Q: What is the target, and where does the binder sit?

A: It is bacterial uL24, a protein of the large ribosomal subunit. The binder, a nanobody, lies across a surface made mostly of strands, with charged and hydrophobic side chains intermingled. All structures and binding effects here are predictions from modelled interfaces, not measurements.

Q: Here is the target sequence: MYLKTGDKVIVTCGKDKNKQGKITEVLRSKDKVVVEGVNIIKKHIKPTNGNDGGIIEVEAPIHVSNVMLIDPKTNKRTRIGKELDKNGKKVRVTKKSNSKLD

And here is the starting nanobody: QVQLVESGGGLVRTGGSLRLSCAASGSISRIPARKWYRQAPGLQREWIATITPYDPAVYASSVEGRFTGSRENEETVYLYLNNLEPEDTAVYYCEVRVPGSGSHYWGQGTQVTVSS

Co-folded model of the target and the binder:
């Protein structure tokens, strides 16, 4: 998975299409991300000692196929490429502007 | 099972600072990313920071430059709140998601109140 926490992304399909936000968490084993302000669901939290419970609205994970990165230089959606540095380590770059993301 | 306890909240004047802490207990042999949220009355819970074990912390735009997250150890993370404004008044929560299962845990929250 190419996406990392902190990347700004845009939702490309579904009920949240065209919403933008930062990735707040990456769930690599599921190929999912949590995006600020996207896929808001209601969760029931059970009462416990010190917590009355209730219903909260929070971002739920969405599949990475439903988002694209926003190029920090152009502010437009872009695909992500990879380059090798001189030590052979992969670094991410945007295809639209060749901006280094790492 | 993971339990989270936030502390360090209080009443401060505009421009003041606080240090919040989130202590985790239970099955924490590896510490996943710890997230901070806040919730003002009548509003939905808002993500504000993610503290990762190996990478720099990430912040919501509303707090970037004013809030700083750090990890003390495997159980405890901090959130330093600087240059506080009345709009920062909220209950602050930490959260962790268990890898694999998708279940996650919340603390009870700590109240931050910023007077004008």
């Amino acid at each position: 998975m190419y996406l990392k926490t902190g990347d700004k992304v845009i939702v490309t399909c579904g009920k949240d299409k065209n919403k933008q936000g930062k990735i707040t968490e990456v769930l690599r084993s599921k190929d999912k991300v949590v995006v600020e302000g996207v896929n808001i669901i209601k969760k029931h939290i059970k009462p416990t000692n010190g917590n009355d419970g209730g219903i909260i609205e929070v971002e739920a994970p969405i599949h990475v196929s439903n988002v694209m990165l926003i190029d920090p230089k152009t502010n437009k959606r872009t695909r992500i490429g990879k380059e090798l540095d001189k030590n052979g380590k992969k670094v991410r770059v945007t295809k639209k502007s060749n901006s280094k993301l790492d | 099972q993971v339990q989270l306890v936030e502390s360090g909240g209080g009443l401060v004047r505009t421009g003041g600072s606080l240090r919040l802490s989130c202590a985790a207990s239970g099955s924490i042999s590896r510490i996943p990313a710890r997230k901070w949220y806040r919730q003002a009355p009548g509003l939905q819970r808002e993500w504000i920071a993610t503290i990762t074990p190996y990478d720099p912390a990430v912040y919501a735009s509303s707090v970037e430059g004013r809030f700083t997250g750090s990890r003390e150890n495997e159980e405890t993370v901090y959130l330093y709140l600087n240059n506080l404004e009345p709009e920062d008044t909220a209950v602050y929560y930490c959260e962790v998601r268990v890898p694999g299962s998708g279940s996650h845990y919340w603390g009870q929250g700590t109240q931050v109140t910023v007077s004008s």

Numbering sequentially along each chain, not by an antibody scheme, what touches what?

A: The binder's Lys35 and Arg97 form salt bridges with target Glu25, its CDR2 lies by target Thr5, Lys22 and Thr24, and its framework residues Arg45 and Trp106 meet a hydrophobic patch around target Ile56.

Q: Is the Thr50→Leu mutant, in CDR2, predicted to bind less well than the starting design?

A: Yes, much weaker binding is predicted. Thr50 rests against target Thr5 and hydrogen-bonds to the backbone of target Thr24. Leucine is larger and lacks a hydroxyl, which may explain why the mutant has no reliable placement. The starting design remains the template, meaning the best so far.

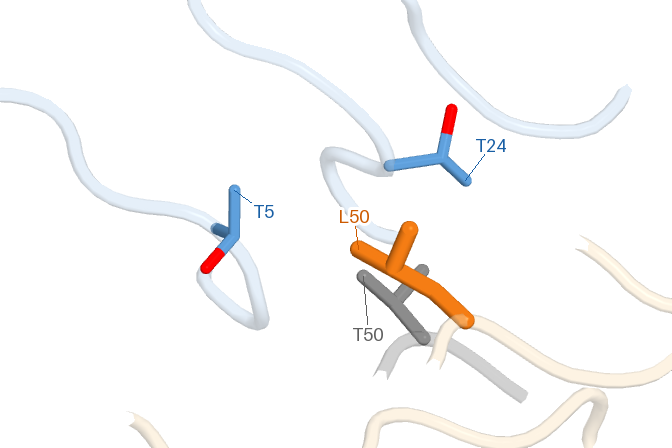
Thr50→Leu beside target Thr5 and Thr24, with the old side chain gray, the new one orange and target residues blue. In every panel, a dashed line is a polar contact in that particular model; some don't hold up in repeat predictions, and the text doesn't count them.

Q: Does Arg97→Val, in CDR3, enhance computed affinity over the template?

A: No, predicted affinity is greatly diminished. Arg97 pairs with target Glu25 and lies along target Leu27 and Pro61. The mutant's position is uncertain, but valine has neither that charge nor that reach.

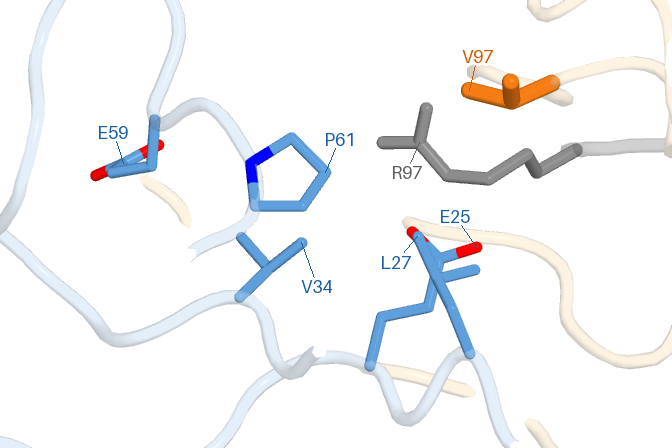
Arg97→Val near target Glu25, Leu27 and Pro61.

Q: Does Arg97→Glu compromise modelled binding?

A: Yes, severely in the prediction, and no dependable complex emerges. A negative charge replaces the partner of target Glu25, presumably turning attraction into repulsion, with the binder's Glu95 already close by.

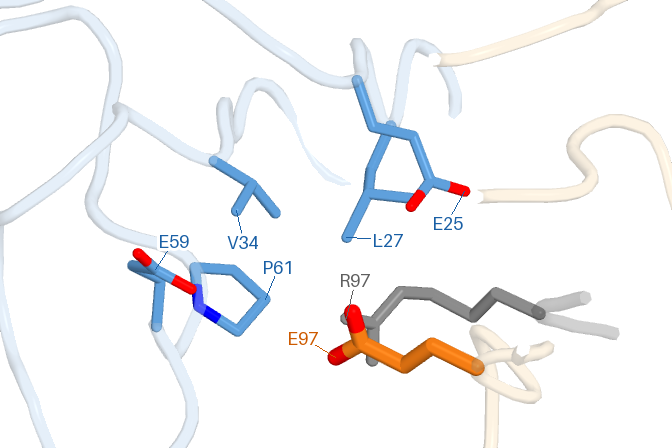
Arg97→Glu near target Glu25, Leu27 and Pro61.

Q: Does Asp55→Gly, in CDR2, leave predicted affinity intact?

A: Yes, computed affinity is about the same. Neither residue makes lasting contact with the target. The binder's Thr52 now meets target Thr5 and its His104 hydrogen-bonds to target Lys43, but without net benefit, so the template stands.

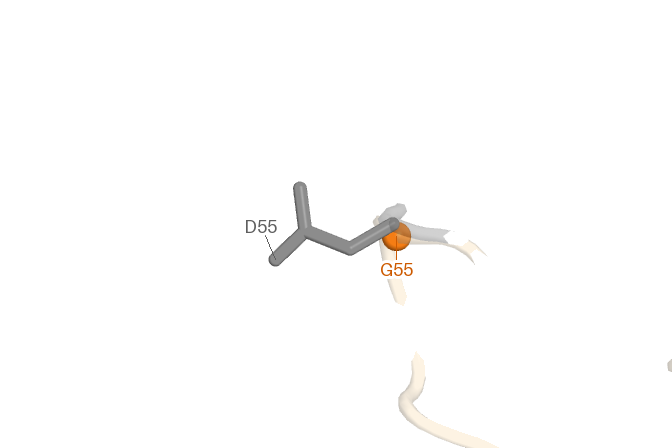
Asp55→Gly, with no target residue near enough to draw.

Q: Is the Thr50→Ala mutant predicted to bind less well?

A: Yes, weaker binding is expected. Alanine touches target Thr24 but loses the backbone hydrogen bond and the contact with Thr5. The binder's Lys35 and Arg97 also fit less closely against target Glu25, and new hydrogen bonds from its Tyr37 and Asp55 do not compensate. Since shrinking also hurts, threonine's hydroxyl probably matters.

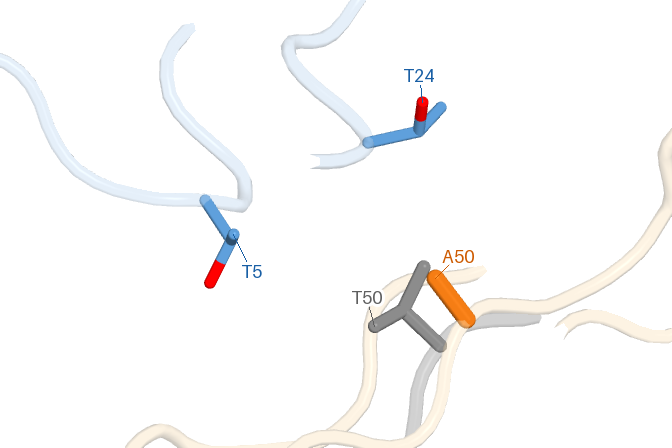
Thr50→Ala beside target Thr5 and Thr24.

Q: Does Val58→Ile, in CDR2, enhance predicted affinity?

A: No, modelled affinity is diminished. Both residues lie against target Thr5 and Gly6, but the binder's Thr50 loses contact with Thr5. The extra carbon may disturb an already close fit.

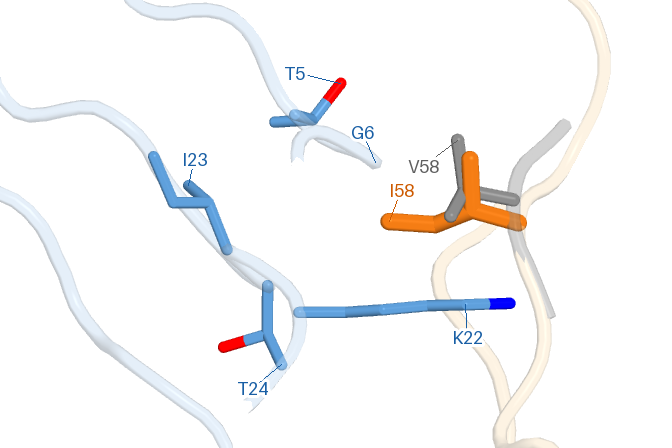
Val58→Ile near target Thr5, Gly6 and Lys22.

Q: Do Val58→Phe and, in CDR3, Gly100→Arg together compromise computed binding?

A: Yes, heavily according to the prediction, which cannot settle on a binding position. In the template, Val58 meets target Thr5 and Gly6, and the Gly100 backbone hydrogen-bonds to target Lys30. A ring could crowd a spot where even isoleucine fares poorly, but this pair cannot separate the effects.

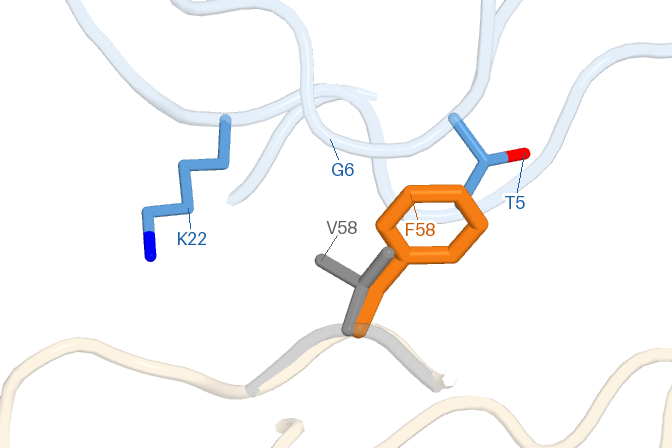
Val58→Phe near target Thr5, Gly6 and Lys22, with the mutant laid onto the template's pose.

Q: Does Arg97→Trp leave modelled affinity intact?

A: No, predicted affinity drops. Tryptophan only grazes target Glu25, giving up the salt bridge and the contacts with Leu27 and Pro61, although the binder's Ala33 now reaches Glu25. Bulk apparently cannot replace a flexible, positive side chain.

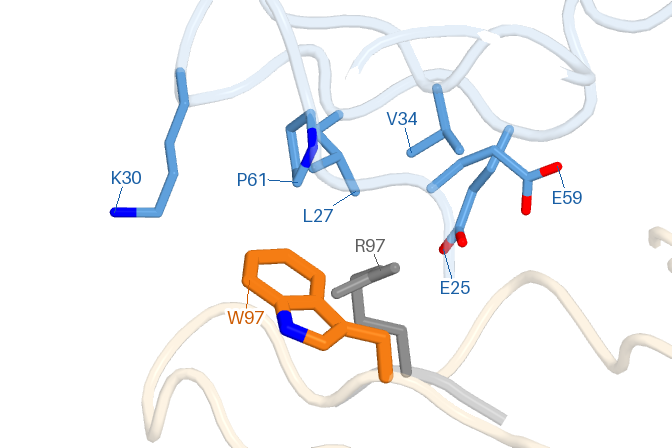
Arg97→Trp near target Glu25, Leu27 and Pro61.

Q: Is weaker binding predicted for Pro99→Glu, in CDR3?

A: No, better binding is predicted, and this becomes the template. Proline has no persistent target contact, while glutamate brushes target Ser29. The binder's Ala33 gains contact with target Glu25, and its Arg97 hydrogen-bonds to the backbone of target Glu59. Removing proline may free the loop, and a negative charge could suit the nearby target Arg28 and Lys30.

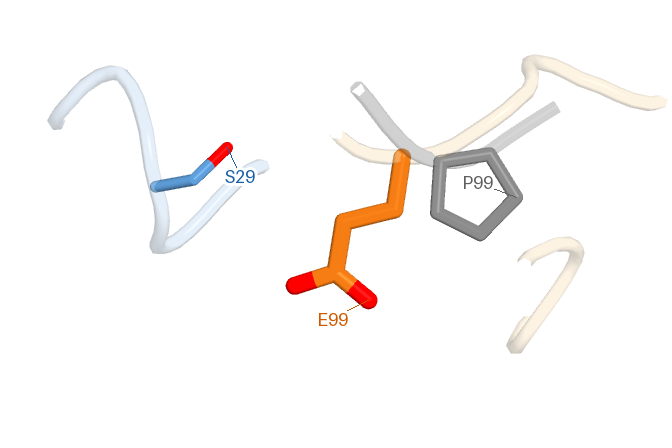
Pro99→Glu beside target Ser29.

Q: Do Gly102→Leu and His104→Ser, both in CDR3, enhance predicted affinity over this template?

A: Yes, computed affinity is enhanced, and both are carried forward. Leu102 leans against target Lys30, probably its hydrocarbon stem, where glycine made no regular contact. Ser104 keeps histidine's hydrogen bond to target Lys43 without the close packing. The binder's Gln44 meets target Ile40, while the contacts just gained by Ala33 and Arg97 disappear. Neither substitution can be credited alone.

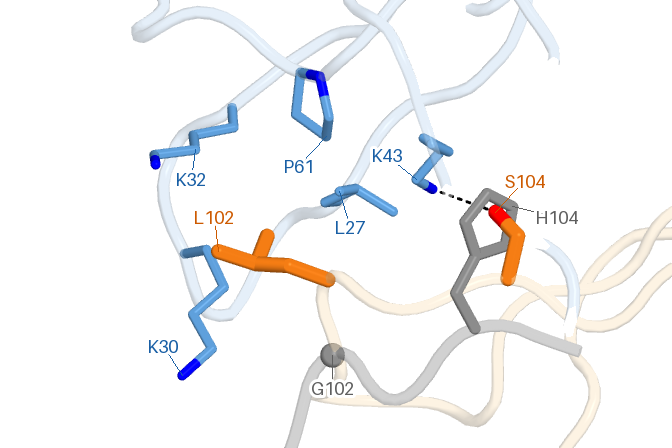
Gly102→Leu and His104→Ser near target Lys30 and Lys43.

Q: Do Lys35→Tyr, in CDR1, and Arg97→Glu together compromise modelled binding?

A: Yes, the predicted loss is large, with no trustworthy placement. Lys35 hydrogen-bonds to target Thr24, and both original residues form salt bridges with target Glu25, which now loses its positive partners. Arg97→Glu was very damaging alone in the starting design, so tyrosine's share is unknown.

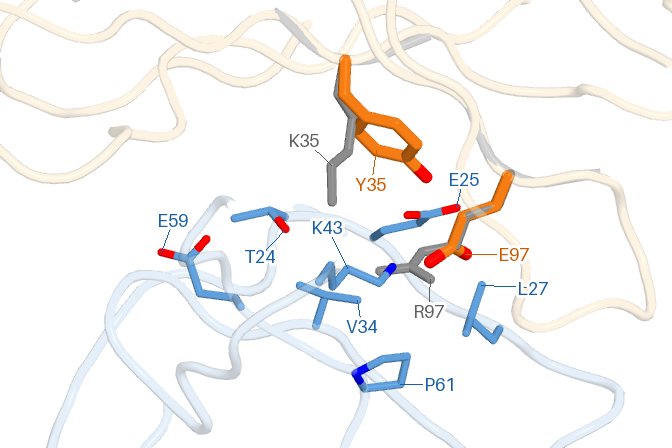
Lys35→Tyr and Arg97→Glu near target Thr24 and Glu25, with the mutant laid onto the template's pose.

Q: Does Arg97→Val leave predicted affinity intact in the current template?

A: No, modelled affinity drops, though less steeply than before. Valine touches target Glu25 and Leu27 but loses the salt bridge and the contact with Pro61. The binder's Glu99 gains hydrogen bonds to the backbone of target Arg28 and Ser29, perhaps cushioning the loss. Removing arginine's positive charge from beside target Lys43 seems not to repay the missing salt bridge.

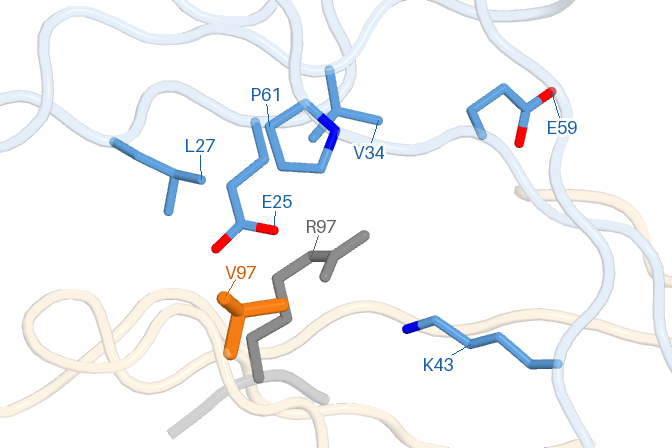
Arg97→Val near target Glu25, Leu27 and Lys43.

Q: Is Gly100→Arg on its own predicted to weaken binding?

A: No, better binding is expected, making this the new template. Gly100 here only skims target Ser29 and Lys30, whereas Arg100 hydrogen-bonds to Lys30 through its own backbone. The neighbouring Glu99 now lies against target Leu27 and bonds to the backbone of Arg28 and Ser29, although the binder's Gln44 leaves target Ile40. Replacing flexible glycine may steady the loop, since the arginine side chain has no evident partner. This also casts suspicion on Phe58 in the earlier pair, though that template was different.

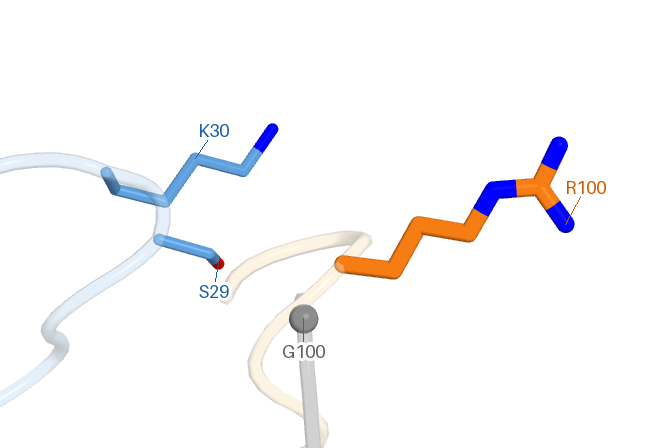
Gly100→Arg beside target Ser29 and Lys30.

Q: Does Thr52→Arg, in CDR2, enhance computed affinity?

A: No, predicted affinity is comparable, and the template is unchanged. Arginine reaches target Thr5, where threonine had no stable contact, and the binder's Trp47 meets target Lys22. Its Thr50, however, no longer nestles against target Thr24, so gains and losses may cancel.

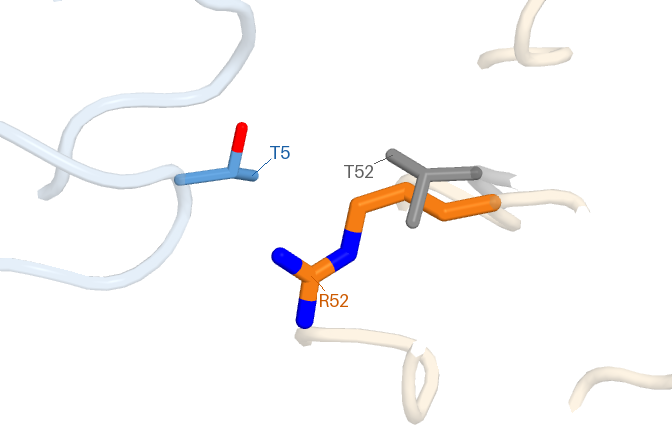
Thr52→Arg beside target Thr5.

Q: Does Thr50→Ile compromise predicted binding?

A: Yes, the computed penalty is large. Isoleucine touches target Thr24 and Glu25 but loses Thr5 and the hydrogen bond to the Thr24 backbone. It branches like threonine, so shape alone seems insufficient, and it may leave a polar backbone group covered without a partner.

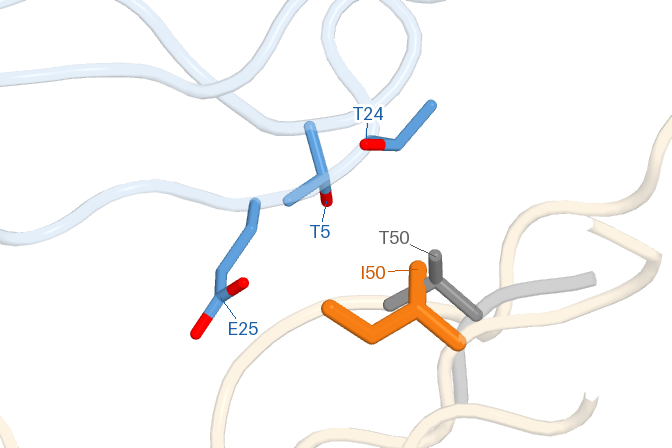
Thr50→Ile near target Thr5, Thr24 and Glu25.

Q: Do Thr50→His and Glu99→Trp together leave modelled affinity intact?

A: No, predicted affinity falls sharply, and the binding position becomes uncertain. Rings replace both the threonine that bonds to target Thr24 and the glutamate that bonds to target Arg28 and Ser29. Either substitution, or both, could be responsible.

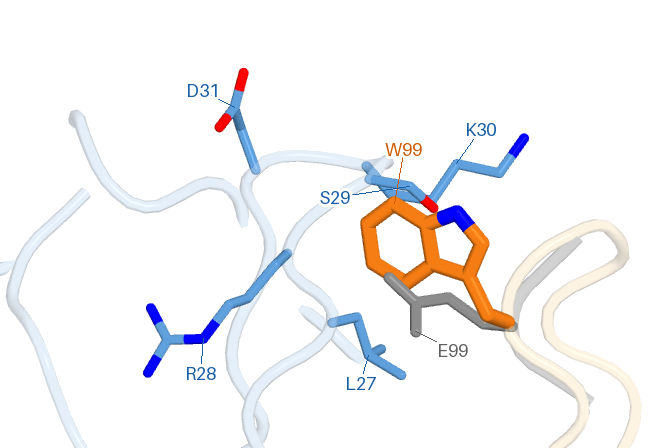
Glu99→Trp near target Leu27, Arg28, Ser29 and Lys30, with the mutant laid onto the template's pose.

Q: Is the Glu99→Tyr mutant expected to bind less well?

A: Yes, far weaker binding is predicted. Tyrosine keeps the contact with target Leu27 but loses the hydrogen bonds to the Arg28 and Ser29 backbone and the Ser29 side chain. The binder's Arg100 also loses its bond to target Lys30, and its Arg97 fits less closely against target Glu25. Glutamate's carboxylate probably anchors the loop in a way the ring cannot.

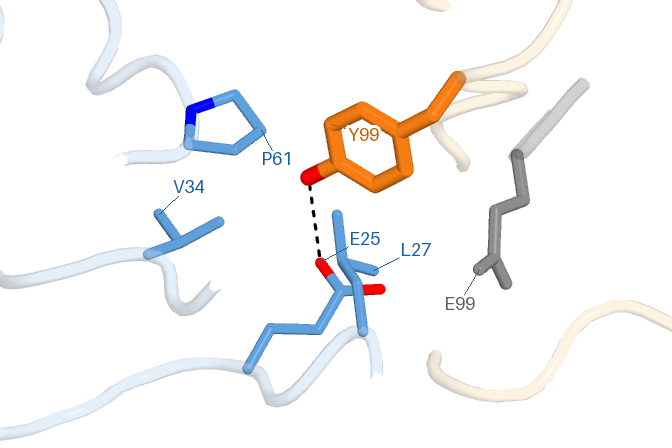
Glu99→Tyr near target Glu25 and Leu27, with the template binder laid onto the mutant's pose.

Q: Which design is best overall?

A: The one carrying Pro99→Glu, Gly100→Arg, Gly102→Leu and His104→Ser, all in CDR3. It is predicted to bind far better than the start, with a confidently modelled interface.

Its sequence is: QVQLVESGGGLVRTGGSLRLSCAASGSISRIPARKWYRQAPGLQREWIATITPYDPAVYASSVEGRFTGSRENEETVYLYLNNLEPEDTAVYYCEVRVERSLSSYWGQGTQVTVSS

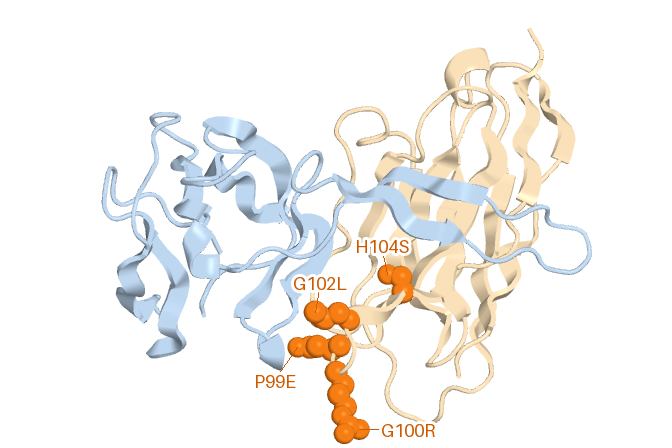
The final complex, with the target pale blue, the binder pale orange and the side chains that differ from the start as orange spheres.

Q: What does this target want from a binder?

A: The predictions favor positive partners for target Glu25: arginine at binder position 97, long enough to cover target Leu27 and Pro61 too, and Lys35, though that is never changed alone. They favor a small hydroxyl-bearing Thr50 against the target Thr24 backbone and a compact Val58 by target Thr5 and Gly6. In CDR3 they favor Glu99 bonding to target Arg28 and Ser29, supported by Arg100. Leu102 and Ser104 help as a pair, though neither keeps a steady contact in the final model.

The binder's Arg45 and Trp106 cover the hydrophobic patch around target Ile56, Trp47 meets target Thr24 and Glu36, and Tyr59 and Glu64 engage target Lys22, but these are untested. Binder positions 52 and 55 tolerate the substitutions tried. The predictions argue against hydrophobic replacements at 50, extra bulk at 58, neutral or negative residues at 97, and aromatic rings at 99.